The target is large ribosomal subunit protein uL18.

Target sequence: MITKVDRNAVRKKRHARIRKKIFGTTERPRLSVFRSNKHIYAQIIDDTKSATIVSASTLDKEFGLDSTNNIEAAKKVGELVAKRALEKGIKQVVFDRGGYLYHGRVKALADAAREAGLEF

Starting minibinder sequence: DFYFRVMRRVMRIRDPRRALFYMRRQLIRAIARAGLDYRPPERRFRRLAGDERALAEEMLRILRRVLRIARRNGEDDLEFFVNFLIYQVQQMLQ

In silico complex, binder last:
Amino acid sequence: MITKVDRNAVRKKRHARIRKKIFGTTERPRLSVFRSNKHIYAQIIDDTKSATIVSASTLDKEFGLDSTNNIEAAKKVGELVAKRALEKGIKQVVFDRGGYLYHGRVKALADAAREAGLEF
Amino acid sequence: DFYFRVMRRVMRIRDPRRALFYMRRQLIRAIARAGLDYRPPERRFRRLAGDERALAEEMLRILRRVLRIARRNGEDDLEFFVNFLIYQVQQMLQ
């Protein structure tokens, strides 16, 4: 049986290495990204409490765009997660790129979150 | 995609009790898909069905245990999914 390279498994290995170095605290929680072919998610997590403070995704009602897998969608998700974090008094985060390269949709999400007021 | 379909469905269930039982069922499937050997308690969960707040708090305890297991085993997709469910349960408790 021929086994194809599982791109999700490769991402899992990279993310496990990143997670050893990145830990979100109450004062500076972790902005974590997960994406699929069709959708992108962002979460802000306090790792000391195992608590998810806010989330945003292309599945949200407030998302409002026709396409969910492009740069514009990622920007909207970044804007939403940042807005929701700021409403809860969260300004500073540590970014966890989730084993993804820092460009394309991941970079767009991060840039939009910064533009909306998050510091990282 | 299993995780995204479940997440979408969870966001649409308006009855918190129904949502919590659905979350538990899907969490069991997610744990199995990750190849992990943990079984969330069922008897205690069912006993709390008449107390919505207690049921949500029990679900949160289960989710946090699964979160630690997923993190320890490098199961990033399960960890993300569990953090999503934690958020939903936290909203019920506010």
């Amino acid at each position: 049986m021929i086994t194809k390279v599982d791109r999700n498994a490769v991402r899992k290995k990279r993310h496990a290495r990143i997670r050893k170095k990145i830990f979100g605290t109450t004062e500076r929680p972790r902005l974590s990204v997960f994406r699929s072919n069709k959708h992108i998610y962002a979460q802000i997590i306090d790792d000391t409490k195992s608590a998810t403070i806010v989330s945003a995704s292309t599945l949200d009602k407030e998302f409002g765009l026709d396409s969910t897998n492009n740069i514009e969608a990622a920007k909207k998700v970044g804007e939403l997660v940042a807005k929701r974090a700021l409403e809860k008094g969260i300004k500073q985060v540590v970014f966890d790129r989730g084993g993804y390269l820092y460009h394309g949709r991941v970079k767009a999400l991060a840039d939009a979150a910064r533009e909306a007021g998050l510091e990282f | 995609d299993f995780y995204f379909r479940v997440m979408r469905r969870v966001m649409r269930i308006r009855d918190p009790r129904r949502a919590l039982f659905y979350m538990r069922r899907q969490l069991i499937r997610a744990i199995a898909r990750a190849g992990l050997d943990y079984r969330p308690p069922e008897r205690r969960f069912r006993r709390l069905a008449g107390d919505e707040r207690a049921l949500a708090e029990e679900m949160l305890r289960i989710l946090r245990r699964v979160l630690r297991i997923a993190r320890r085993n490098g199961e990033d997709d399960l960890e993300f999914f569990v953090n999503f469910l934690i958020y939903q349960v936290q909203q019920m408790l506010q």

All structures and effects described here come from a structural model, so they are plausible predictions that no measurement has verified.

According to the prediction, the first step, Tyr87Ile, makes the binder worse at holding the target than the starting design. Tyr87 sits in the binder's fifth helix and lies against Thr52 and Val54 of the target. With isoleucine there, the model cannot place the binder with confidence, so there are no new contacts to compare. A side chain that branches close to the backbone may fit this spot awkwardly. The starting design remains the running best.

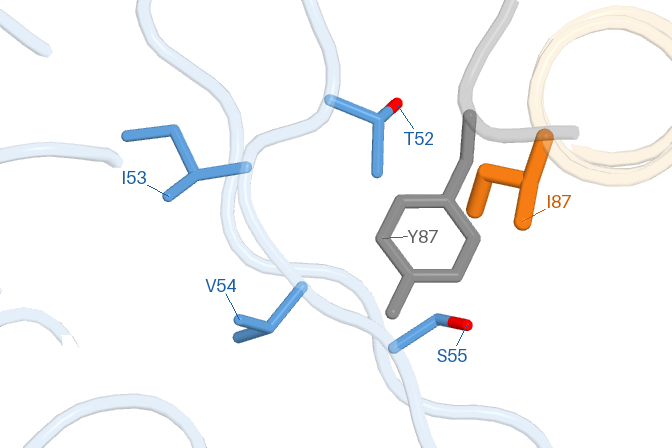
Tyr87Ile beside target Thr52 and Val54, with the old side chain in gray, the new one in orange and the target's residues in blue. These views use one predicted model apiece and draw its polar contacts as dashes; the text counts only contacts that most of the models share.

Scoring Met7Phe + Glu79Thr + Phe80Gln suggests poorer binding to the target. In the running best, Met7 of the first helix rests on target Tyr41. In the fifth helix, Glu79 forms a salt bridge with target Arg30, while Phe80 lies against target Phe34, Tyr41 and Gln43 and has a backbone hydrogen bond with Gln43. The variant has no reliable placement. Removing a charge partner and putting a polar amide against aromatic rings could both be costly, but the substitutions cannot be judged separately, and none is kept.

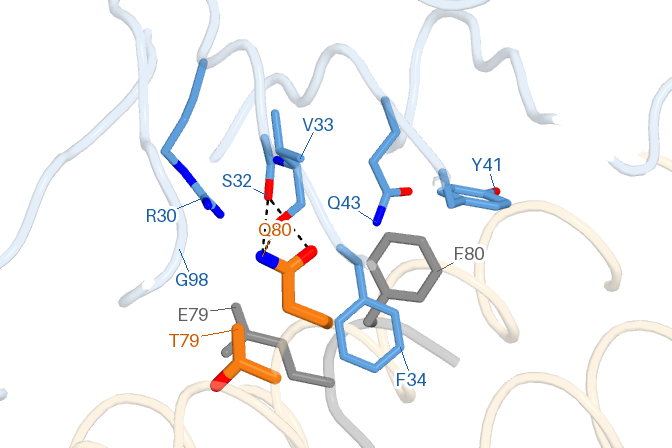
Phe80Gln and Glu79Thr, with target Arg30, Phe34, Tyr41 and Gln43.

Phe80Leu, within the binding region, has a roughly neutral influence on predicted binding. Leucine keeps the contact with target Phe34 and the backbone hydrogen bond with Gln43, but loses the ring's packing against Tyr41 and Gln43. Elsewhere, binder Phe4 gains a contact with target Arg35, and binder Asp77 leaves target Phe34. A smaller hydrophobic side chain seems able to do the essential work here. With no clear gain, Phe80 stays.

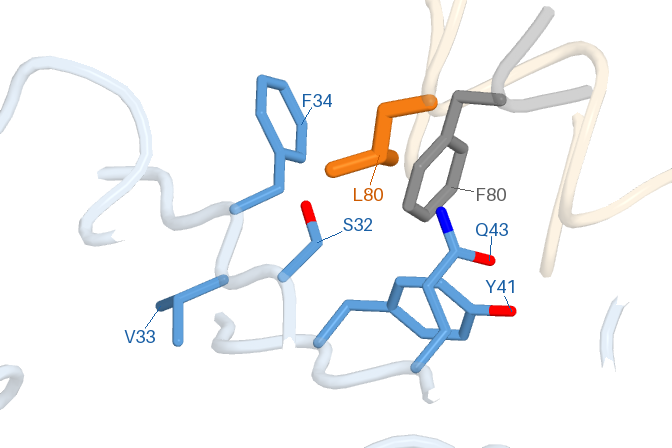
Phe80Leu, with target Phe34, Tyr41 and Gln43.

The model expects Tyr87Met to leave the binder worse at holding the target. Methionine reaches the same target residues as tyrosine, Thr52 and Val54, and the visible losses are elsewhere. Binder Arg64 gives up its packing on target Ser50 and its hydrogen bond to that residue's backbone, and binder Gln90 loses its hydrogen bond to the backbone of target Thr52. Preserving local packing is apparently not enough when neighboring polar contacts suffer. The substitution is dropped.

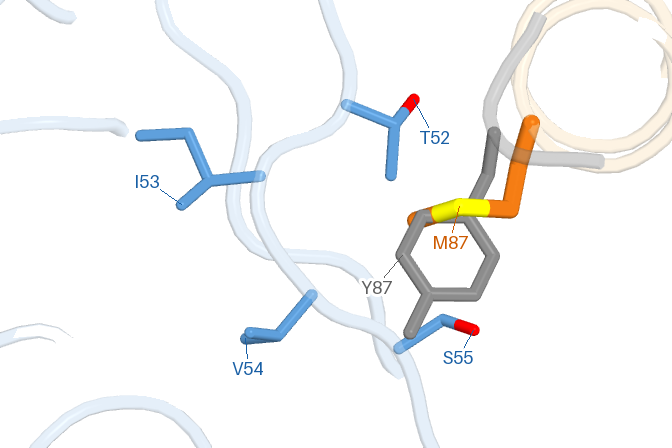
Tyr87Met, with target Thr52 and Val54.

Scoring Tyr87Gly suggests better binding to the target. Glycine has no side chain, so the contact with target Val54 disappears and Thr52 is only grazed. The contacts alone do not explain the gain, and glycine usually makes a helix less stable. One reading, consistent with the isoleucine and methionine results, is that a substantial side chain here hinders the helix from settling against the target strand, with tyrosine accommodated better than those two. Tyr87Gly is carried forward into the running best.

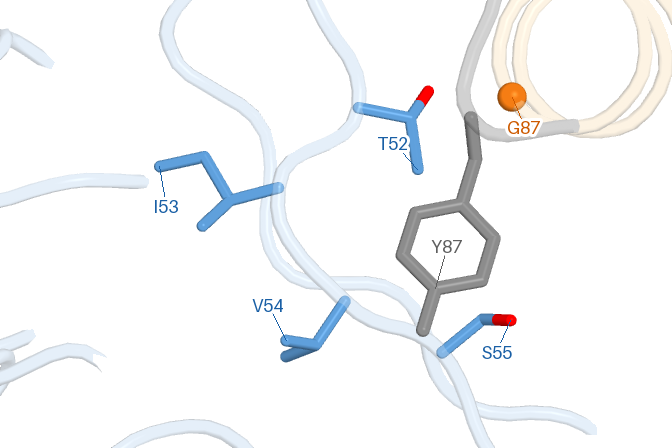
Tyr87Gly, with target Thr52 and Val54.

Arg64Phe, in the binder's fourth helix, is predicted to disfavor binding to the target. In the running best, Arg64 leans on target Ser50 and hydrogen bonds to the backbone of Lys49 and Ser50. Phenylalanine still touches Ser50 but has no donor to offer, and the bond from binder Gln90 to the target Thr52 backbone goes as well. This stretch of the target appears to want a partner for its backbone carbonyls, which a nonpolar ring cannot provide. Arg64 is retained.

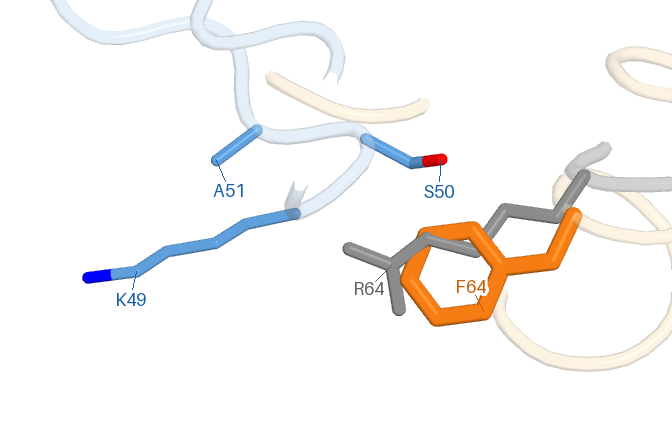
Arg64Phe, with target Lys49, Ser50 and Ala51.

According to the prediction, Ile86Ser weakens the binder's hold on the target. Ile86, in the fifth helix, only brushes target Ser50 and Thr52, and serine keeps just the faint contact with Ser50. The larger change is at binder Arg64, which loses both its packing and its hydrogen bond at target Ser50. Isoleucine may therefore matter as a hydrophobic support for the surrounding binder structure more than as a direct contact. The running best keeps Ile86.

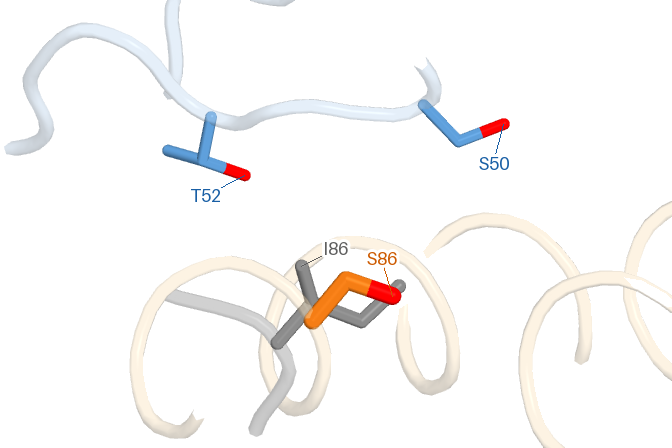
Ile86Ser, with target Ser50 and Thr52.

Scoring Asn83Tyr suggests much better binding to the target. Asn83, in the fifth helix, touches target Ile45 and has a backbone hydrogen bond with Thr52. Tyrosine preserves both, extends the packing to target Ser50 and Ala51, and adds a hydrogen bond to Asp47. The ring plausibly covers a partly nonpolar surface that asparagine is too short to fill.

The binder also shifts on the target. Binder Asp76 now meets target His15, and binder Asp77 forms a salt bridge with target Arg11, while binder Glu79 loses one with target Lys21. Binder Arg71 moves away from target Arg30 but approaches Arg19, exchanging one like-charge neighbor for another. The gain may come from this new seating as well as from the ring itself. Asn83Tyr joins Tyr87Gly in the running best.

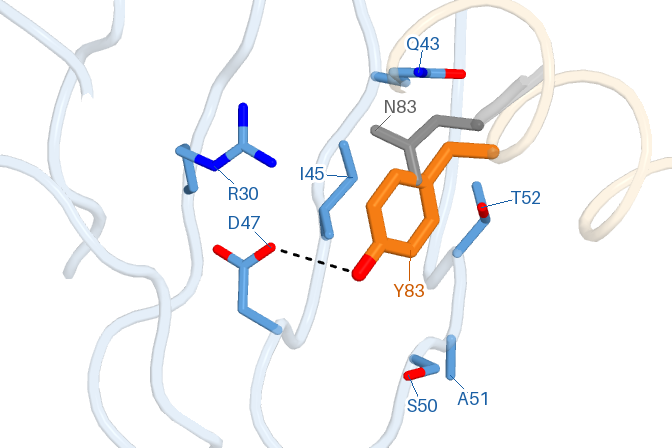
Asn83Tyr, with target Ile45, Asp47, Ser50, Ala51 and Thr52.

Within the binding region, Phe80Trp is expected to disfavor binding. Phe80 by now lies against target Ser32, Val33, Phe34, Tyr41 and Gln43. Tryptophan keeps the packing on the last three but loses Ser32, Val33 and the backbone hydrogen bond with Gln43, and binder Phe4 parts from target Leu59. Since the smaller leucine was tolerated in the starting design, the likely reading is that this site takes a medium-sized hydrophobic group and the double ring is too bulky. Phe80 stays.

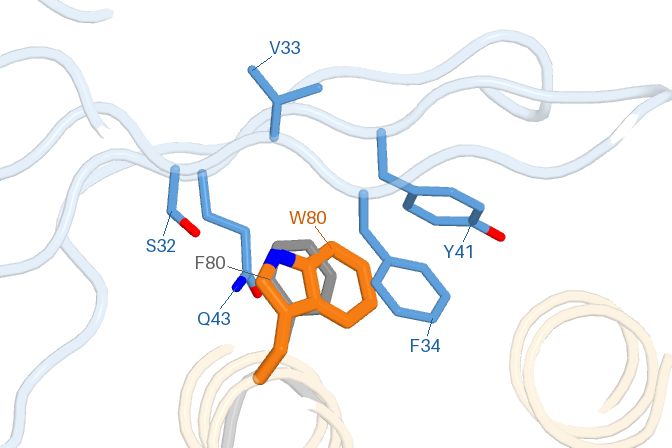
Phe80Trp, with target Ser32, Val33, Phe34, Tyr41 and Gln43.

According to the prediction, Met92Leu makes the binder no better or worse at holding the target. The position is near the end of the fifth helix, and neither side chain has a lasting contact with the target. Exchanging similar hydrophobic, helix-friendly residues away from the interface would be expected to change little. The running best is unchanged.

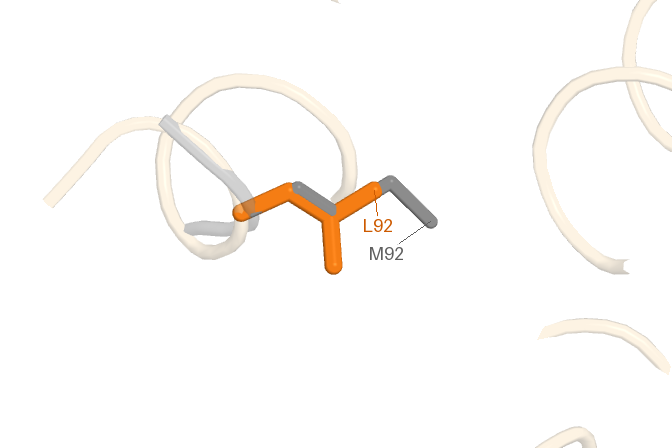
Met92Leu, with no target residue close enough to be drawn.

Scoring Ala34Val + Ile69Val + Met92Leu suggests essentially unchanged binding to the target. These binder positions lie in the second, fourth and fifth helices, and none engages the target consistently before or after. The fold seems to absorb these modest changes in hydrophobic size, although small opposing effects could be hidden in the combination. The set is not adopted.

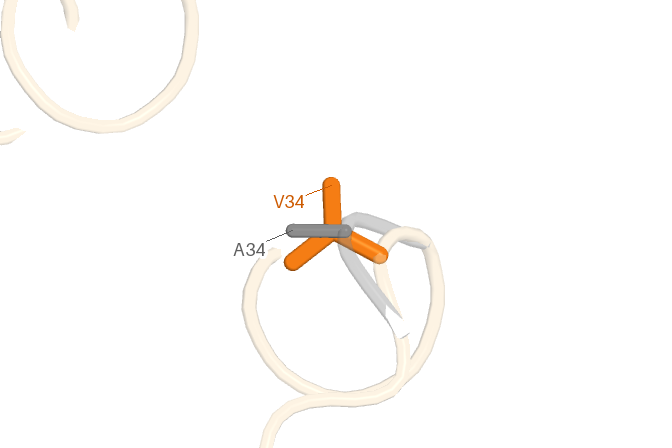
Ala34Val, with no target residue near enough to be shown.

Arg14Asn, in a loop of the binder, has a neutral influence on predicted binding. Arg14 lies near target Lys61, pairing two positive charges, whereas asparagine makes no persistent contact with the target. Removing that repulsion brings no clear benefit, perhaps because flexible, water-exposed side chains can already avoid each other. Arg14 remains.

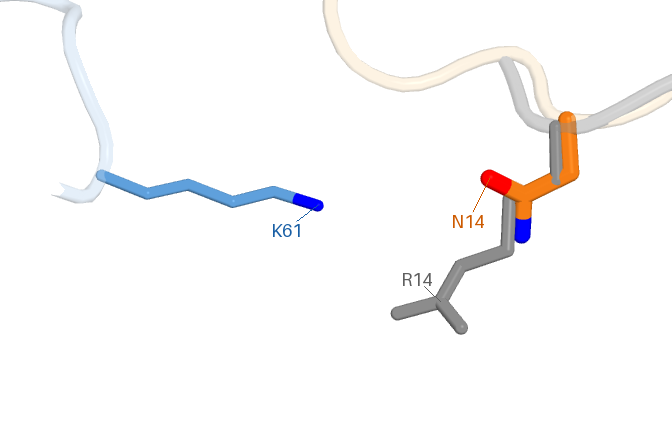
Arg14Asn, with target Lys61.

With Arg8Met, the model finds the binder about equally good at holding the target. Arg8, in the first helix, rests against target Leu59, and methionine does the same. That contact probably relies on the hydrocarbon stem of arginine, which methionine can mimic without the charge. The running best keeps Arg8.

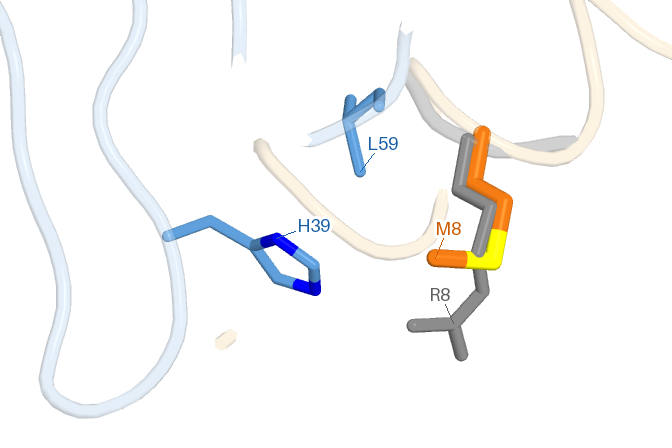
Arg8Met, with target His39 and Leu59.

Scoring Phe4Arg + Phe84Trp + Gly87Ala suggests far poorer binding to the target. Phe4, in the first helix, nestles among target Phe34, Arg35, Ser36, His39, Ile40, Tyr41 and Leu59. Arginine retains only Ser36 and His39 of these and comes up against target Lys38, which shares its charge. In the fifth helix, Trp84 has a backbone hydrogen bond with target Gln43 but lacks the packing of Phe84 on Tyr41, and Ala87 contacts target Thr52 more fully than glycine does. Losing the aromatic anchor at position 4 is a plausible cause, but this step does not isolate it. All three substitutions are discarded.

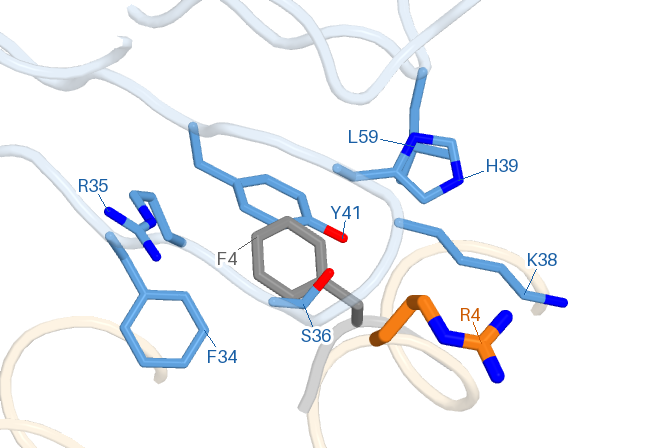
Phe4Arg, with target Phe34, Ser36, Lys38, His39, Tyr41 and Leu59.

Val6Ala + Leu67Val + Met92Leu is predicted to favor binding to the target. Only position 67, in the fourth helix, is in the binding region: leucine presses on target Ser50, and the shorter valine hardly reaches it. Positions 6 and 92, in the first and fifth helices, have no regular target contact in either form. Binder Tyr83 also loses its hydrogen bond to target Asp47, so the contacts do not account for the improvement. Met92Leu was neutral alone, which hints at the other substitutions or the combination, but none can be credited individually. All three enter the running best.

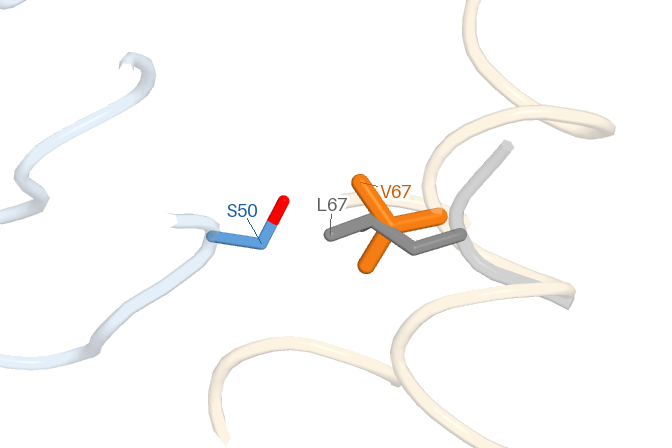
Leu67Val, with target Ser50.

According to the prediction, Val10Ala makes the binder worse at holding the target. Neither residue at this first-helix position maintains a contact with the target, so the interface offers no direct explanation. Valine may help pack the helix that presents binder Phe4, Met7 and Met11, and alanine could leave a gap. Val10 is retained.

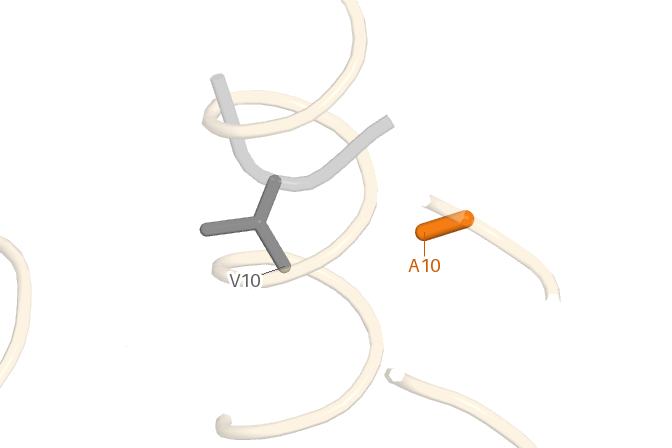
Val10Ala, with the old binder laid onto the new pose and no target residue close enough to be drawn.

Scoring Phe4Ile + Arg64Asn + Phe80Pro suggests much poorer binding to the target. The model finds no trustworthy arrangement for this complex. The substitutions remove the Phe4 and Phe80 rings from the surface around target Phe34 and Tyr41, and shorten the side chain that reaches the target Ser50 backbone. Proline also lacks the backbone amide hydrogen needed for regular helical bonding and may distort the fifth helix. Any of these could contribute, and none of the substitutions is kept.

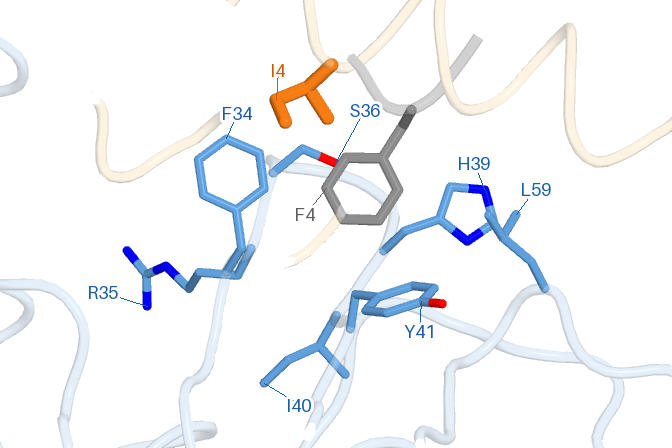
Phe4Ile, with the variant laid onto the earlier design's pose beside target Phe34, Ser36, His39, Tyr41 and Leu59.

The best design overall carries Val6Ala + Leu67Val + Asn83Tyr + Tyr87Gly + Met92Leu. It is predicted to bind far better than the starting design, and its interface is modelled with confidence.

Final sequence: DFYFRAMRRVMRIRDPRRALFYMRRQLIRAIARAGLDYRPPERRFRRLAGDERALAEEMLRILRRVVRIARRNGEDDLEFFVYFLIGQVQQLLQ

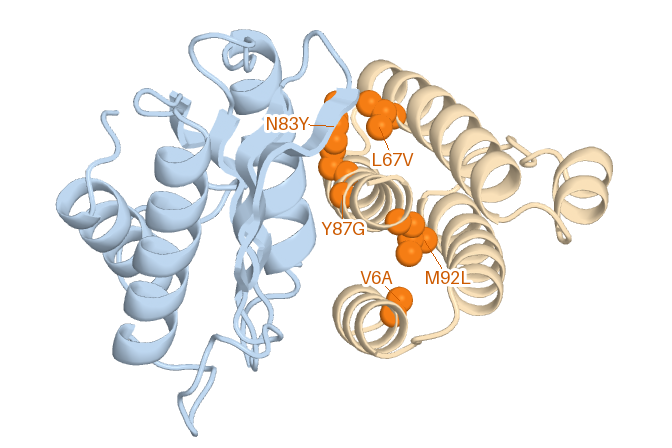
The whole final complex, with the target in pale blue, the binder in pale orange and the side chains that differ from the start as orange spheres.

The predictions favor a binder that covers the target's Phe34 and Tyr41 with hydrophobic side chains from its first and fifth helices. Binder Phe4 and Phe80 make the broadest contacts, supported by Tyr3, Met7 and Phe84, while Arg8 and Met11 cover target Leu59. Position 80 suits phenylalanine or, in the starting design, leucine. The case for a ring at position 4 rests on its contacts and on combined substitutions only.

Along target residues 45 to 52, the predictions favor tyrosine at binder position 83, the clearest gain from a single substitution, although its hydrogen bond to target Asp47 appears dispensable. They also favor glycine at 87 and hydrogen-bonding side chains, Arg64 and Gln90, facing the target backbone at Ser50 and Thr52. Acidic residues complement the target's basic face in the final model, with binder Asp76 at His15, Asp77 at Arg11, and Glu79 at Arg19 and Arg30, though no step tests these alone.

The changes to avoid, on these predictions, are tryptophan at binder position 80, isoleucine or methionine at 87, a nonpolar ring at 64, and trimming Val10 to alanine or Ile86 to serine, even though those two residues make little or no contact with the target.